# Designing a minibinder against a CheW-like domain

A glutamate on a β-strand stands out in this binding site, a charged residue among mostly hydrophobic and uncharged neighbours. The target is a CheW-like domain-containing protein from Gammaproteobacteria, and the sequence used may be just one domain of it. The binder is a helical miniprotein of 91 residues. Every structure here is a prediction, and every verdict on binding is inferred from those predictions, with nothing measured.

Target sequence: MNTQWVNFEIAGEDYCLTVDDIQEILNYETPTPVPGSSPEVTGILNVRGEVVTVLSGRRLLDLKEKEPETAWRIITMQSHGVYYGLIVDGVNEMIEINLDKLETAPSTGAVSTSELILGTYHHKDRLIIALDLSRYVEFA

Starting binder: GEVRRILENKPYLRKFLEIHDRLMDKIRRAGGSSVEYALNVIQLTQMLITETKRNGDREAEAYFRKLQNKAIEAAQGGPAAFFALVREYFL

The predicted pose of the binder on its target:
């Protein structure tokens, strides 16, 4: 059975998240900083009355920082009753992935947290890294 | 505090007591730096908003939405404002 995923880019590398986890995709806006937050948290946004904790995709994956650009997007999702947003450099396309074709991800120098990587998928000569952000736990 | 009593008195919210108590322990141990836990307090209110909404408990939902707004404002107001909010509602 094929499943739907959104392909996006961070620092020149391709990533994806299952459509089932995604609430919406927003244009980038600067989050409001909150004192004492973890390094990967850039702040919070109010999205239609709900607080969204916004993570920098670059910081989360230990990639080189960059100033915001017009193409930046925030992919929102919900985990354990909390809404999260992931800042990405841009959103490319929706792709169908056969879960049987996901391969165990090799550890790379570009990804500092292997716990967030679900696997890899070869699509049209590109390697796409599938993420599972439900494994991200700010509270614990 | 008032938040803890609400969690104790509503069976569907009791699962949040452990998270609440651990967070309050961290805040007590922080001394003058309790505002460093502002995001965690805000996230706890969001969990409670989500759960009260799911359960149709509109009075509790309204309470936690108001508390969340206060927590965001207090965090922006600095350490003293934040600690005063935590002391009033959580401790």
């Amino acid at each position: 059975m094929n499943t739907q995923w959104v392909n996006f880019e961070i620092a020149g590398e391709d990533y994806c998240l299952t459509v089932d986890d995604i609430q919406e995709i927003l244009n980038y806006e600067t989050p409001t900083p909150v004192p004492g937050s973890s390094p990967e948290v850039t702040g919070i946004l109010n999205v239609r009355g709900e607080v969204v904790t916004v993570l920098s995709g670059r910081r989360l994956l230990d990639l080189k920082e960059k100033e915001p650009e017009t193409a930046w997007r925030i992919i929102t999702m919900q985990s354990h009753g909390v809404y999260y947003g992931l800042i990405v450099d841009g959103v490319n396309e929706m792709i169908e992935i056969n879960l049987d074709k996901l391969e165990t991800a090799p550890s790379t120098g570009a990804v500092s947290t292997s716990e967030l990587i679900l696997g890899t998928y070869h699509h049209k000569d590109r390697l796409i890294i599938a993420l599972d952000l439900s494994r991200y736990v700010e509270f614990a | 505090g008032e938040v803890r009593r609400i969690l104790e008195n509503k069976p569907y919210l009791r699962k949040f007591l452990e998270i609440h108590d651990r967070l309050m322990d961290k805040i007590r141990r922080a001394g003058g730096s309790s505002v460093e836990y502002a995001l965690n307090v805000i996230q706890l209110t969001q969990m409670l908003i989500t759960e009260t909404k799911r359960n149709g408990d509109r009075e509790a939902e309204a309470y936690f939405r108001k508390l969340q707004n206060k927590a965001i404002e207090a965090a922006q107001g600095g350490p003293a404002a934040f600690f005063a909010l935590v002391r009033e509602y959580f401790l």

The glutamate is target Glu50. In the starting model, binder helix 3 lies across its strand and the nearby loops, while helix 4 supplies further contacts. Each mutant carries one edit and is compared with the parent sequence, meaning the best design up to that point.

## Helix 5 and the polar contacts

Phenylalanine in place of binder Leu85 leaves the mutant about level with the parent sequence by the score. The position is on helix 5, and neither side chain makes steady contact with the target. The binder appears to accommodate the aromatic ring without benefit, and leucine stays.

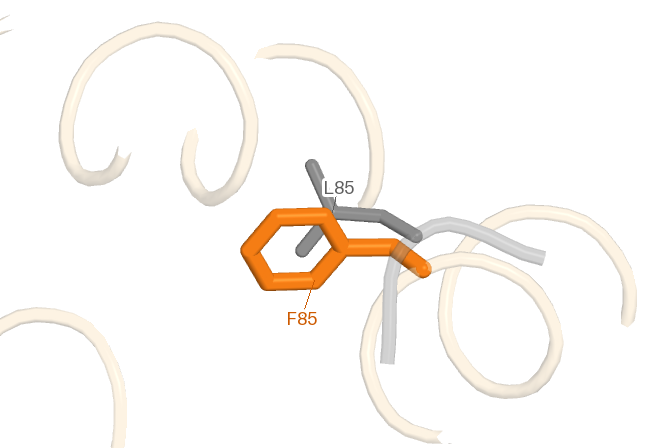
Phenylalanine in place of binder Leu85, with the old side chain gray and the new one orange; target residues, blue in these close-ups, are too distant to be drawn here. In every panel, a dashed line is a polar contact in that particular model; some don't hold up in repeat predictions, and the text doesn't count them.

With lysine in place of binder Gln43, the mutant is far inferior by the score. This helix 3 glutamine hydrogen-bonds to target Thr53 and rests against Val82, Glu138 and Phe139, whereas the lysine mutant has no reliably predicted binding mode. Lysine can donate hydrogen bonds but cannot accept them, and its charge is probably costly in a partly hydrophobic setting, even with Glu138 nearby.

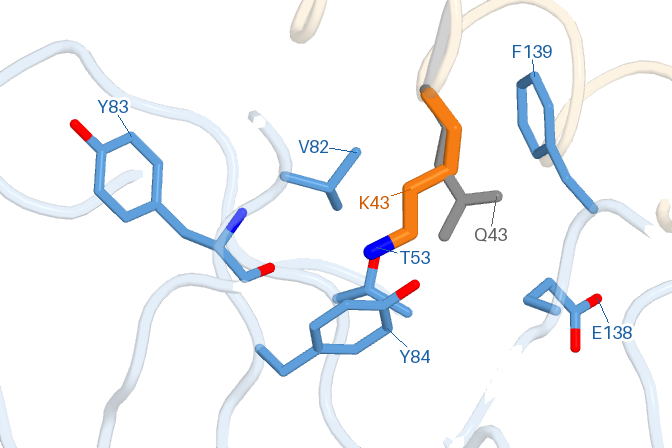
Lysine in place of binder Gln43, overlaid on the parent's pose, with target Thr53, Val82, Glu138 and Phe139.

Glutamine in place of binder Arg65 is also far inferior by the score. From helix 4, the arginine forms a salt bridge with target Glu50 and a hydrogen bond to the backbone of Gly49. Once it is replaced, the binder cannot be placed with confidence. Glutamine is shorter and neutral, so it likely lacks both the reach and the charge to serve these two partners.

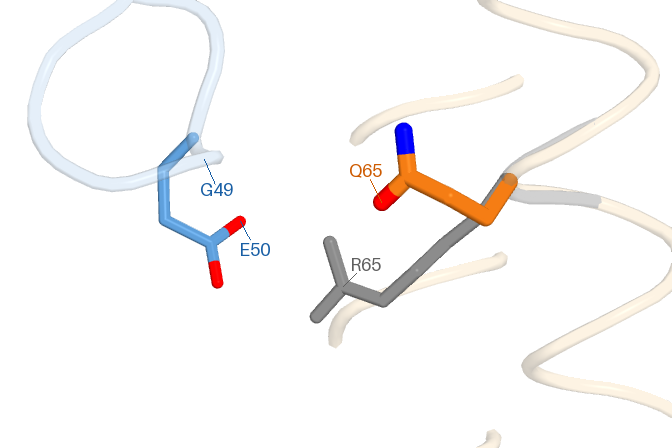
Glutamine in place of binder Arg65, overlaid on the parent's pose, with target Gly49 and Glu50.

## Helix 4 and the strand at target Val51

The mutant with leucine in place of binder Ala60 is superior by the score. Neither residue at this helix 4 position touches the target steadily, so the contacts offer no explanation. A larger hydrophobic side chain might improve packing within the binder, though that is conjecture. Leu60 becomes part of the parent sequence.

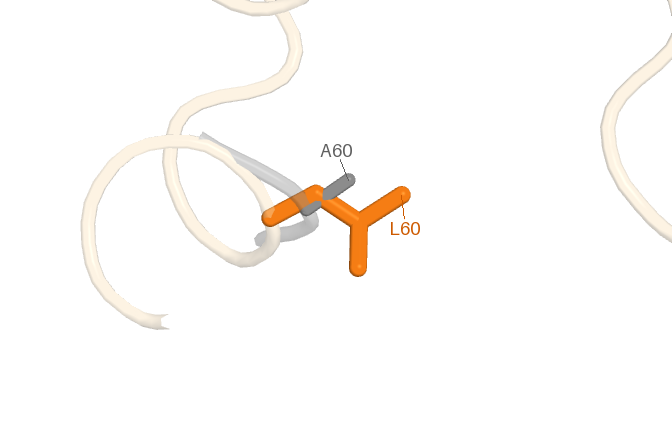
Leucine in place of binder Ala60, with no target residue near enough to show.

Glutamate in place of binder Gln46 gives a mutant that is far inferior by the score. The helix 3 glutamine hydrogen-bonds to target Glu50 and to the backbone of Val51, and it also leans on Tyr83. The mutant yields no trustworthy model of the complex. Although glutamate has almost the same shape, it lacks the amide's hydrogen-bond donor and would bring a negative charge next to Glu50, either of which could account for the loss.

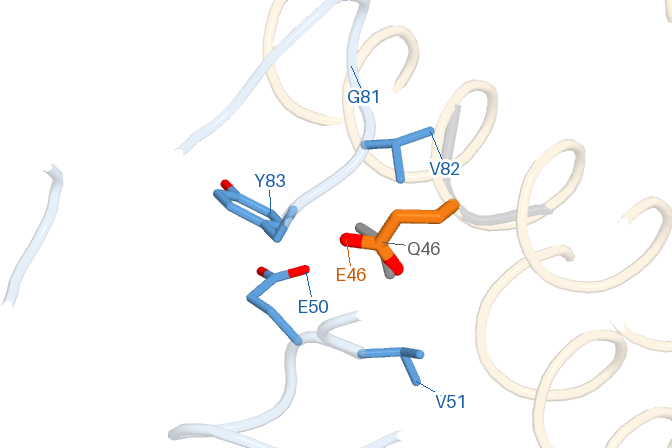
Glutamate in place of binder Gln46, overlaid on the parent's pose, with target Glu50, Val51 and Tyr83.

Asparagine in place of binder Gln68 proves inferior by the score. Glutamine reaches from helix 4 to lie against target Val51, while asparagine only grazes it. The edit keeps the amide and removes one methylene, which suggests that length matters here for covering the hydrophobic valine.

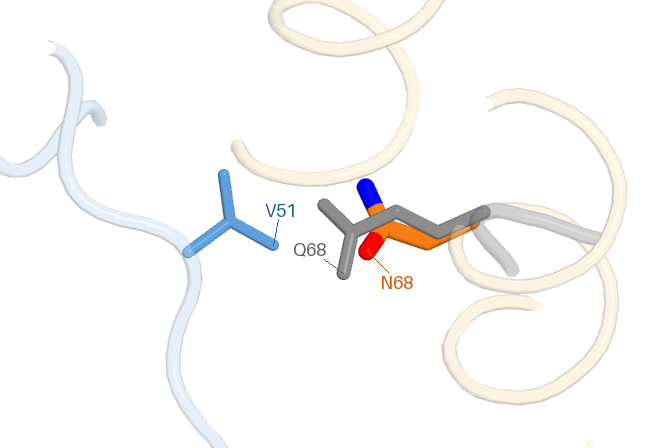
Asparagine in place of binder Gln68, beside target Val51.

For threonine in place of binder Gln76, the result is roughly a tie by the score. The glutamine, further along helix 4, hydrogen-bonds to the backbone of target Pro33, and threonine makes no lasting contact. This bond to a loop seems to contribute little, perhaps because water can satisfy the same groups. The parent sequence keeps glutamine.

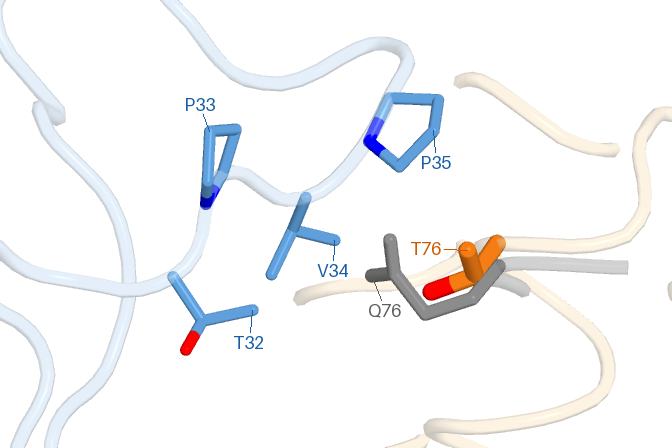
Threonine in place of binder Gln76, near the target loop from Thr32 to Pro35.

## Where helix 3 meets target Val34 and Val41

By the score, methionine in place of binder Ile42 is far inferior. The isoleucine sits against target Val34, and with methionine the prediction no longer settles on a convincing pose. Both residues are hydrophobic, so the difference probably lies in shape: isoleucine is compact and branched, whereas methionine is longer and more flexible.

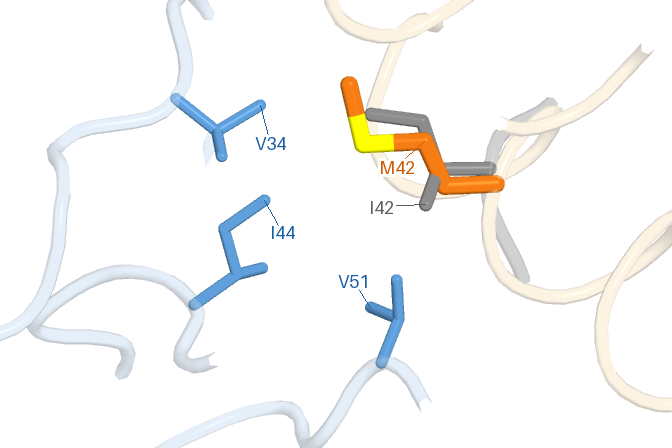
Methionine in place of binder Ile42, with target Val34, Ile44 and Val51.

Serine in place of binder Ile42 is likewise far inferior by the score, and again the binder's placement is uncertain. A small polar side chain would leave target Val34 poorly covered. Since a longer residue and a smaller one both fare badly, the position appears to need a close hydrophobic fit.

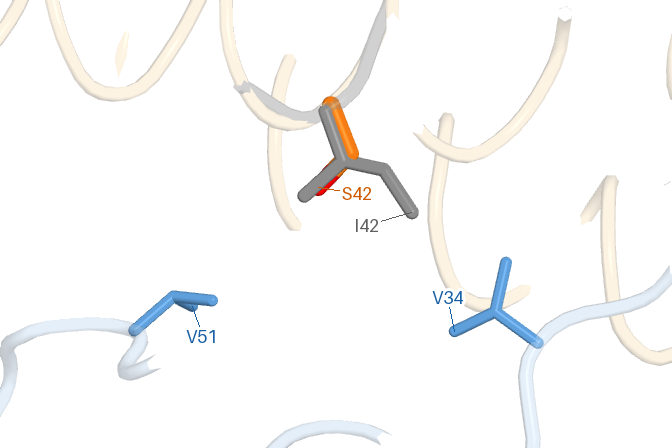
Serine in place of binder Ile42, overlaid on the parent's pose, with target Val34 and Val51.

Putting glycine in place of binder Leu39 makes the mutant inferior by the score. Leucine nestles against target Val41 and Thr53, while glycine only brushes the loop from Val34 to Ser37. The effects spread: binder Gln46 loses its hydrogen bond to the Val51 backbone and its contact with Tyr83, and binder Gln76 loses its bond to Pro33. The leucine may help seat helix 3, and glycine's low helix propensity could add to the cost of removing it.

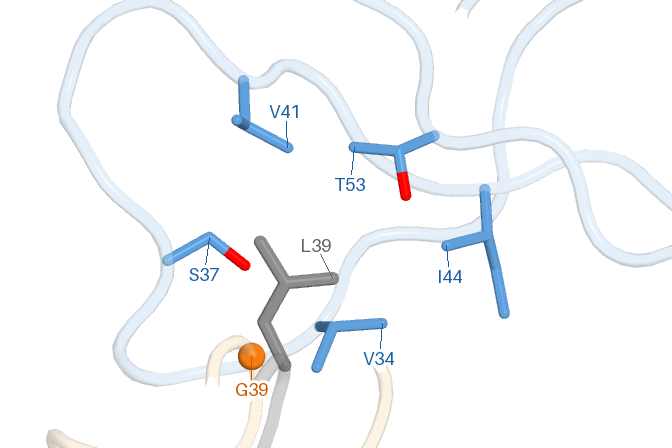
Glycine in place of binder Leu39, with target Val34, Ser37, Val41 and Thr53.

## Around target Val51 and Val82

A mutant with arginine in place of binder Gln46 is far inferior by the score. No dependable complex is predicted, so nothing is seen to replace the glutamine's hydrogen bonds to target Glu50 and Val51. A positive charge might seem a natural partner for Glu50, but binder Lys53 and Arg65 already pair with it. Arginine is also probably too bulky for the space beside target Tyr83.

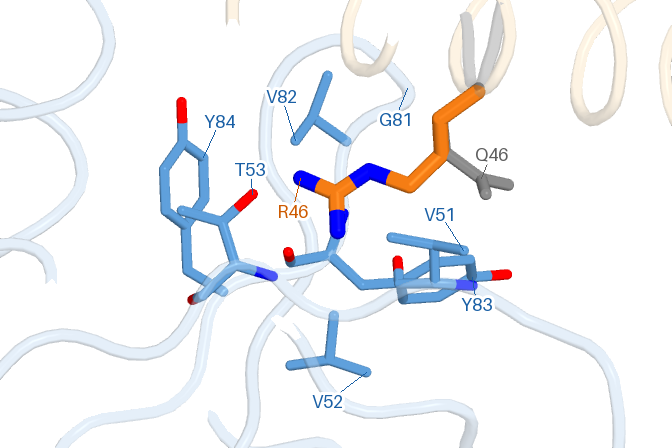
Arginine in place of binder Gln46, overlaid on the parent's pose, with target Val51, Thr53, Val82 and Tyr83.

Methionine in place of binder Gln46 comes out inferior by the score. It still lies against target Glu50, Val51 and Tyr83, but both hydrogen bonds are gone. The loss is smaller than with glutamate or arginine. Together, the three edits suggest that a neutral side chain of about this size preserves the pose, and that the amide adds hydrogen bonds worth having.

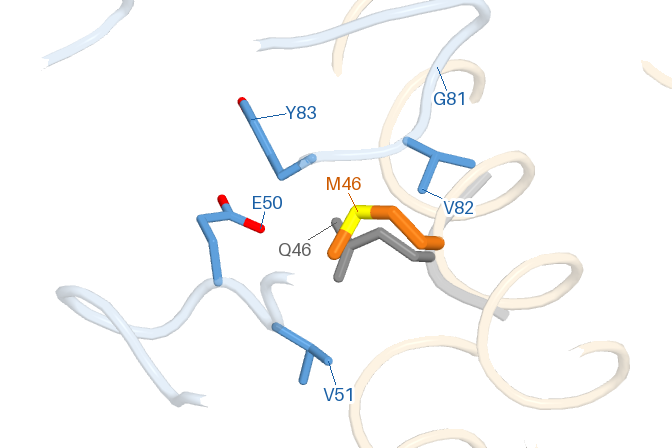
Methionine in place of binder Gln46, with target Glu50, Val51 and Tyr83.

With phenylalanine in place of binder Ile72, the design is inferior by the score. The helix 4 isoleucine meets target Ile44, and the ring keeps that contact while also reaching Thr32. Touching more of the target does not help in this case, possibly because a broad, flat ring fits less well than a compact aliphatic group.

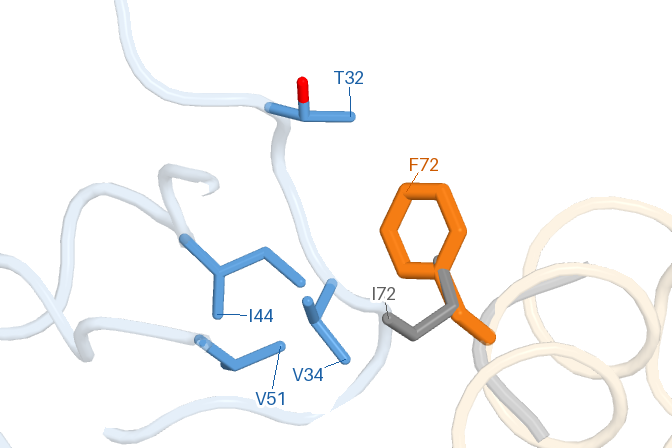
Phenylalanine in place of binder Ile72, with target Thr32, Val34, Ile44 and Val51.

Histidine in place of binder Met47 leaves the mutant far inferior by the score. In the parent sequence, this helix 3 methionine rests on target Val82, but the histidine mutant has no well-defined position on the target. A rigid, polar imidazole is presumably a poor substitute for a pliable hydrophobic chain against valine.

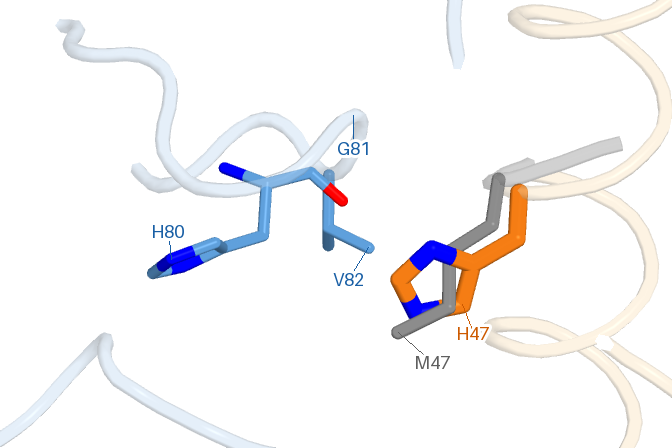
Histidine in place of binder Met47, with target His80, Gly81 and Val82.

## The margins of helices 3 and 4

Glutamate in place of binder Gly77 makes no real difference by the score. Neither residue at this helix 4 position has a steady partner on the target. The added side chain and its charge seem to be tolerated, but the edit is not carried forward.

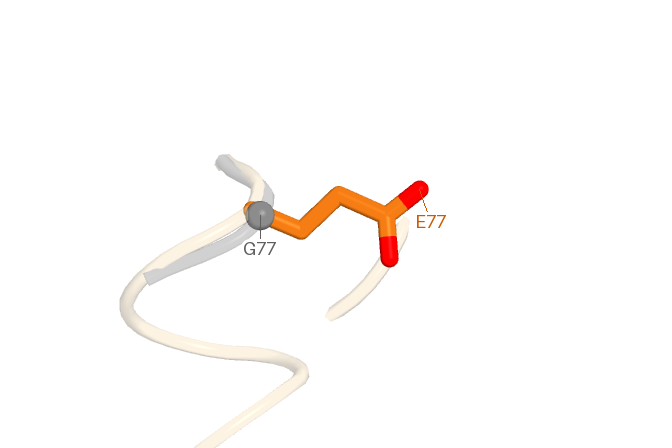
Glutamate in place of binder Gly77, with no target residue close enough to appear.

Alanine in place of binder Thr45 is superior by the score. Although the position lies on helix 3 between Ile42 and Gln46, neither threonine nor alanine contacts the target consistently. Alanine favors helices more than β-branched threonine does, so it may steady the helix that carries those residues, but the contacts cannot confirm this. Ala45 joins Leu60 in the parent sequence.

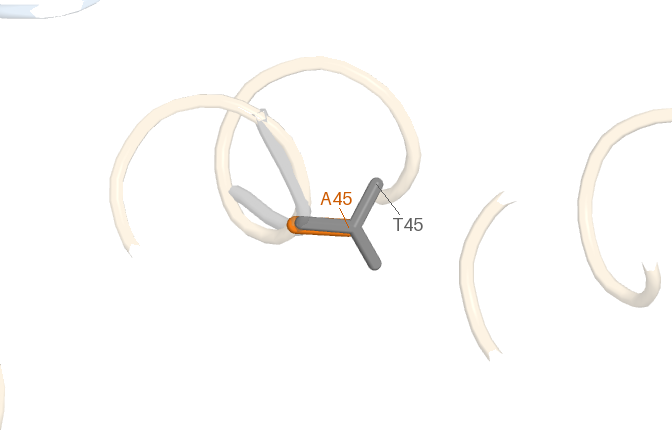
Alanine in place of binder Thr45, with no target residue in drawing range.

The mutant carrying glutamate in place of binder Asn40 is superior by the score. In the parent sequence, this helix 3 asparagine only skims the target's C-terminal Glu138, Phe139 and Ala140, and glutamate holds no steady contact at all. No new interaction with the target accounts for the gain, though glutamate's greater helix propensity may play a part. Glu40 is carried forward.

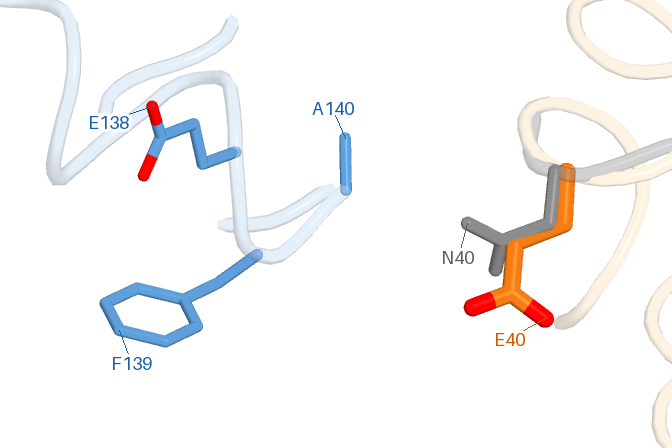
Glutamate in place of binder Asn40, near target Glu138, Phe139 and Ala140.

By the score, isoleucine in place of binder Val35 is about on a par with the parent sequence. Both side chains sit against target Pro35 from the early part of helix 3. The extra carbon finds no new partner, and either branched hydrophobic residue appears adequate. Valine is retained.

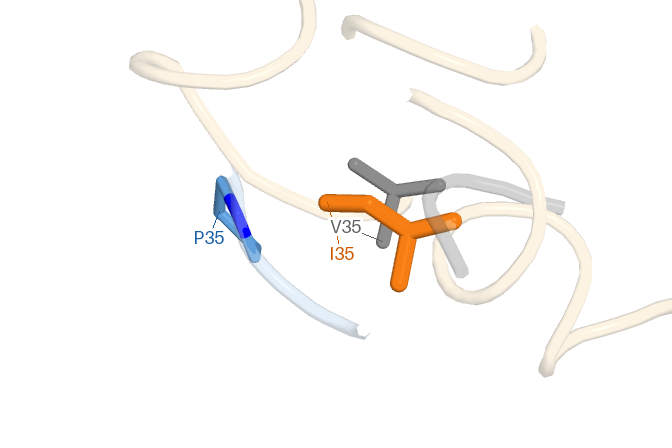
Isoleucine in place of binder Val35, against target Pro35.

Methionine in place of binder Ile72 turns out far inferior by the score. It touches target Val51 as well as Ile44, and elsewhere binder Gln43 picks up a contact with target Phe139. These contacts do not explain so large a drop. As with phenylalanine at this position, a longer reach fares worse, which hints that isoleucine's compact shape is what suits the spot.

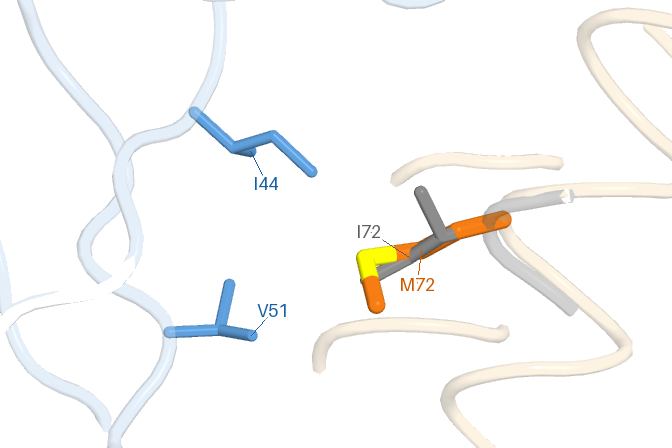
Methionine in place of binder Ile72, with target Ile44 and Val51.

## The interface as a whole

The best design has leucine in place of Ala60, alanine in place of Thr45 and glutamate in place of Asn40. It is far superior to the starting binder by the score, and its interface is predicted with confidence.

Final binder: GEVRRILENKPYLRKFLEIHDRLMDKIRRAGGSSVEYALEVIQLAQMLITETKRNGDRELEAYFRKLQNKAIEAAQGGPAAFFALVREYFL

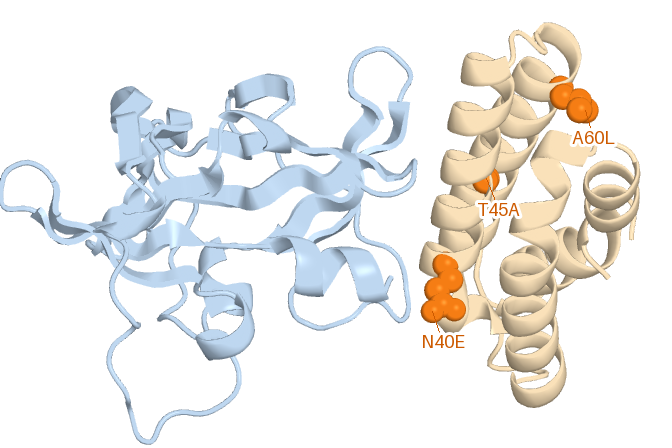
The whole final complex, with the target pale blue, the binder pale orange and the side chains that differ from the start as orange spheres.

## What the target wants from a binder

The predictions favor a precise set of polar partners around target Glu50 and Thr53. Binder position 65 needs a long, positively charged side chain, with arginine engaging both Glu50 and the Gly49 backbone. Positions 43 and 46 do best with neutral glutamines, the first bonding to target Thr53 and the second to Glu50 and the Val51 backbone. Binder Lys53 adds a salt bridge to Glu50, and binder Thr50 bonds to the backbone of target Gly81, although neither is tested by an edit.

Around these, the models favor closely fitted packing: binder Ile42 on target Val34, binder Ile72 on target Ile44, binder Leu39 on target Val41 and Thr53, and binder Met47 on target Val82. Position 68 needs glutamine's length to reach target Val51. The rim is more forgiving, since position 35 accepts valine or isoleucine and the hydrogen bond from position 76 appears dispensable.

The edits to avoid, on these predictions, are charged replacements at 43 or 46, loss of the arginine at 65, smaller side chains at 39, 42 or 68, and a polar ring at 47. Hydrophobic swaps that change the shape at 42 or 72 are also disfavored. All three gains come from residues with no steady target contact, so the predictions favor keeping the central contacts intact and refining the helices that present them.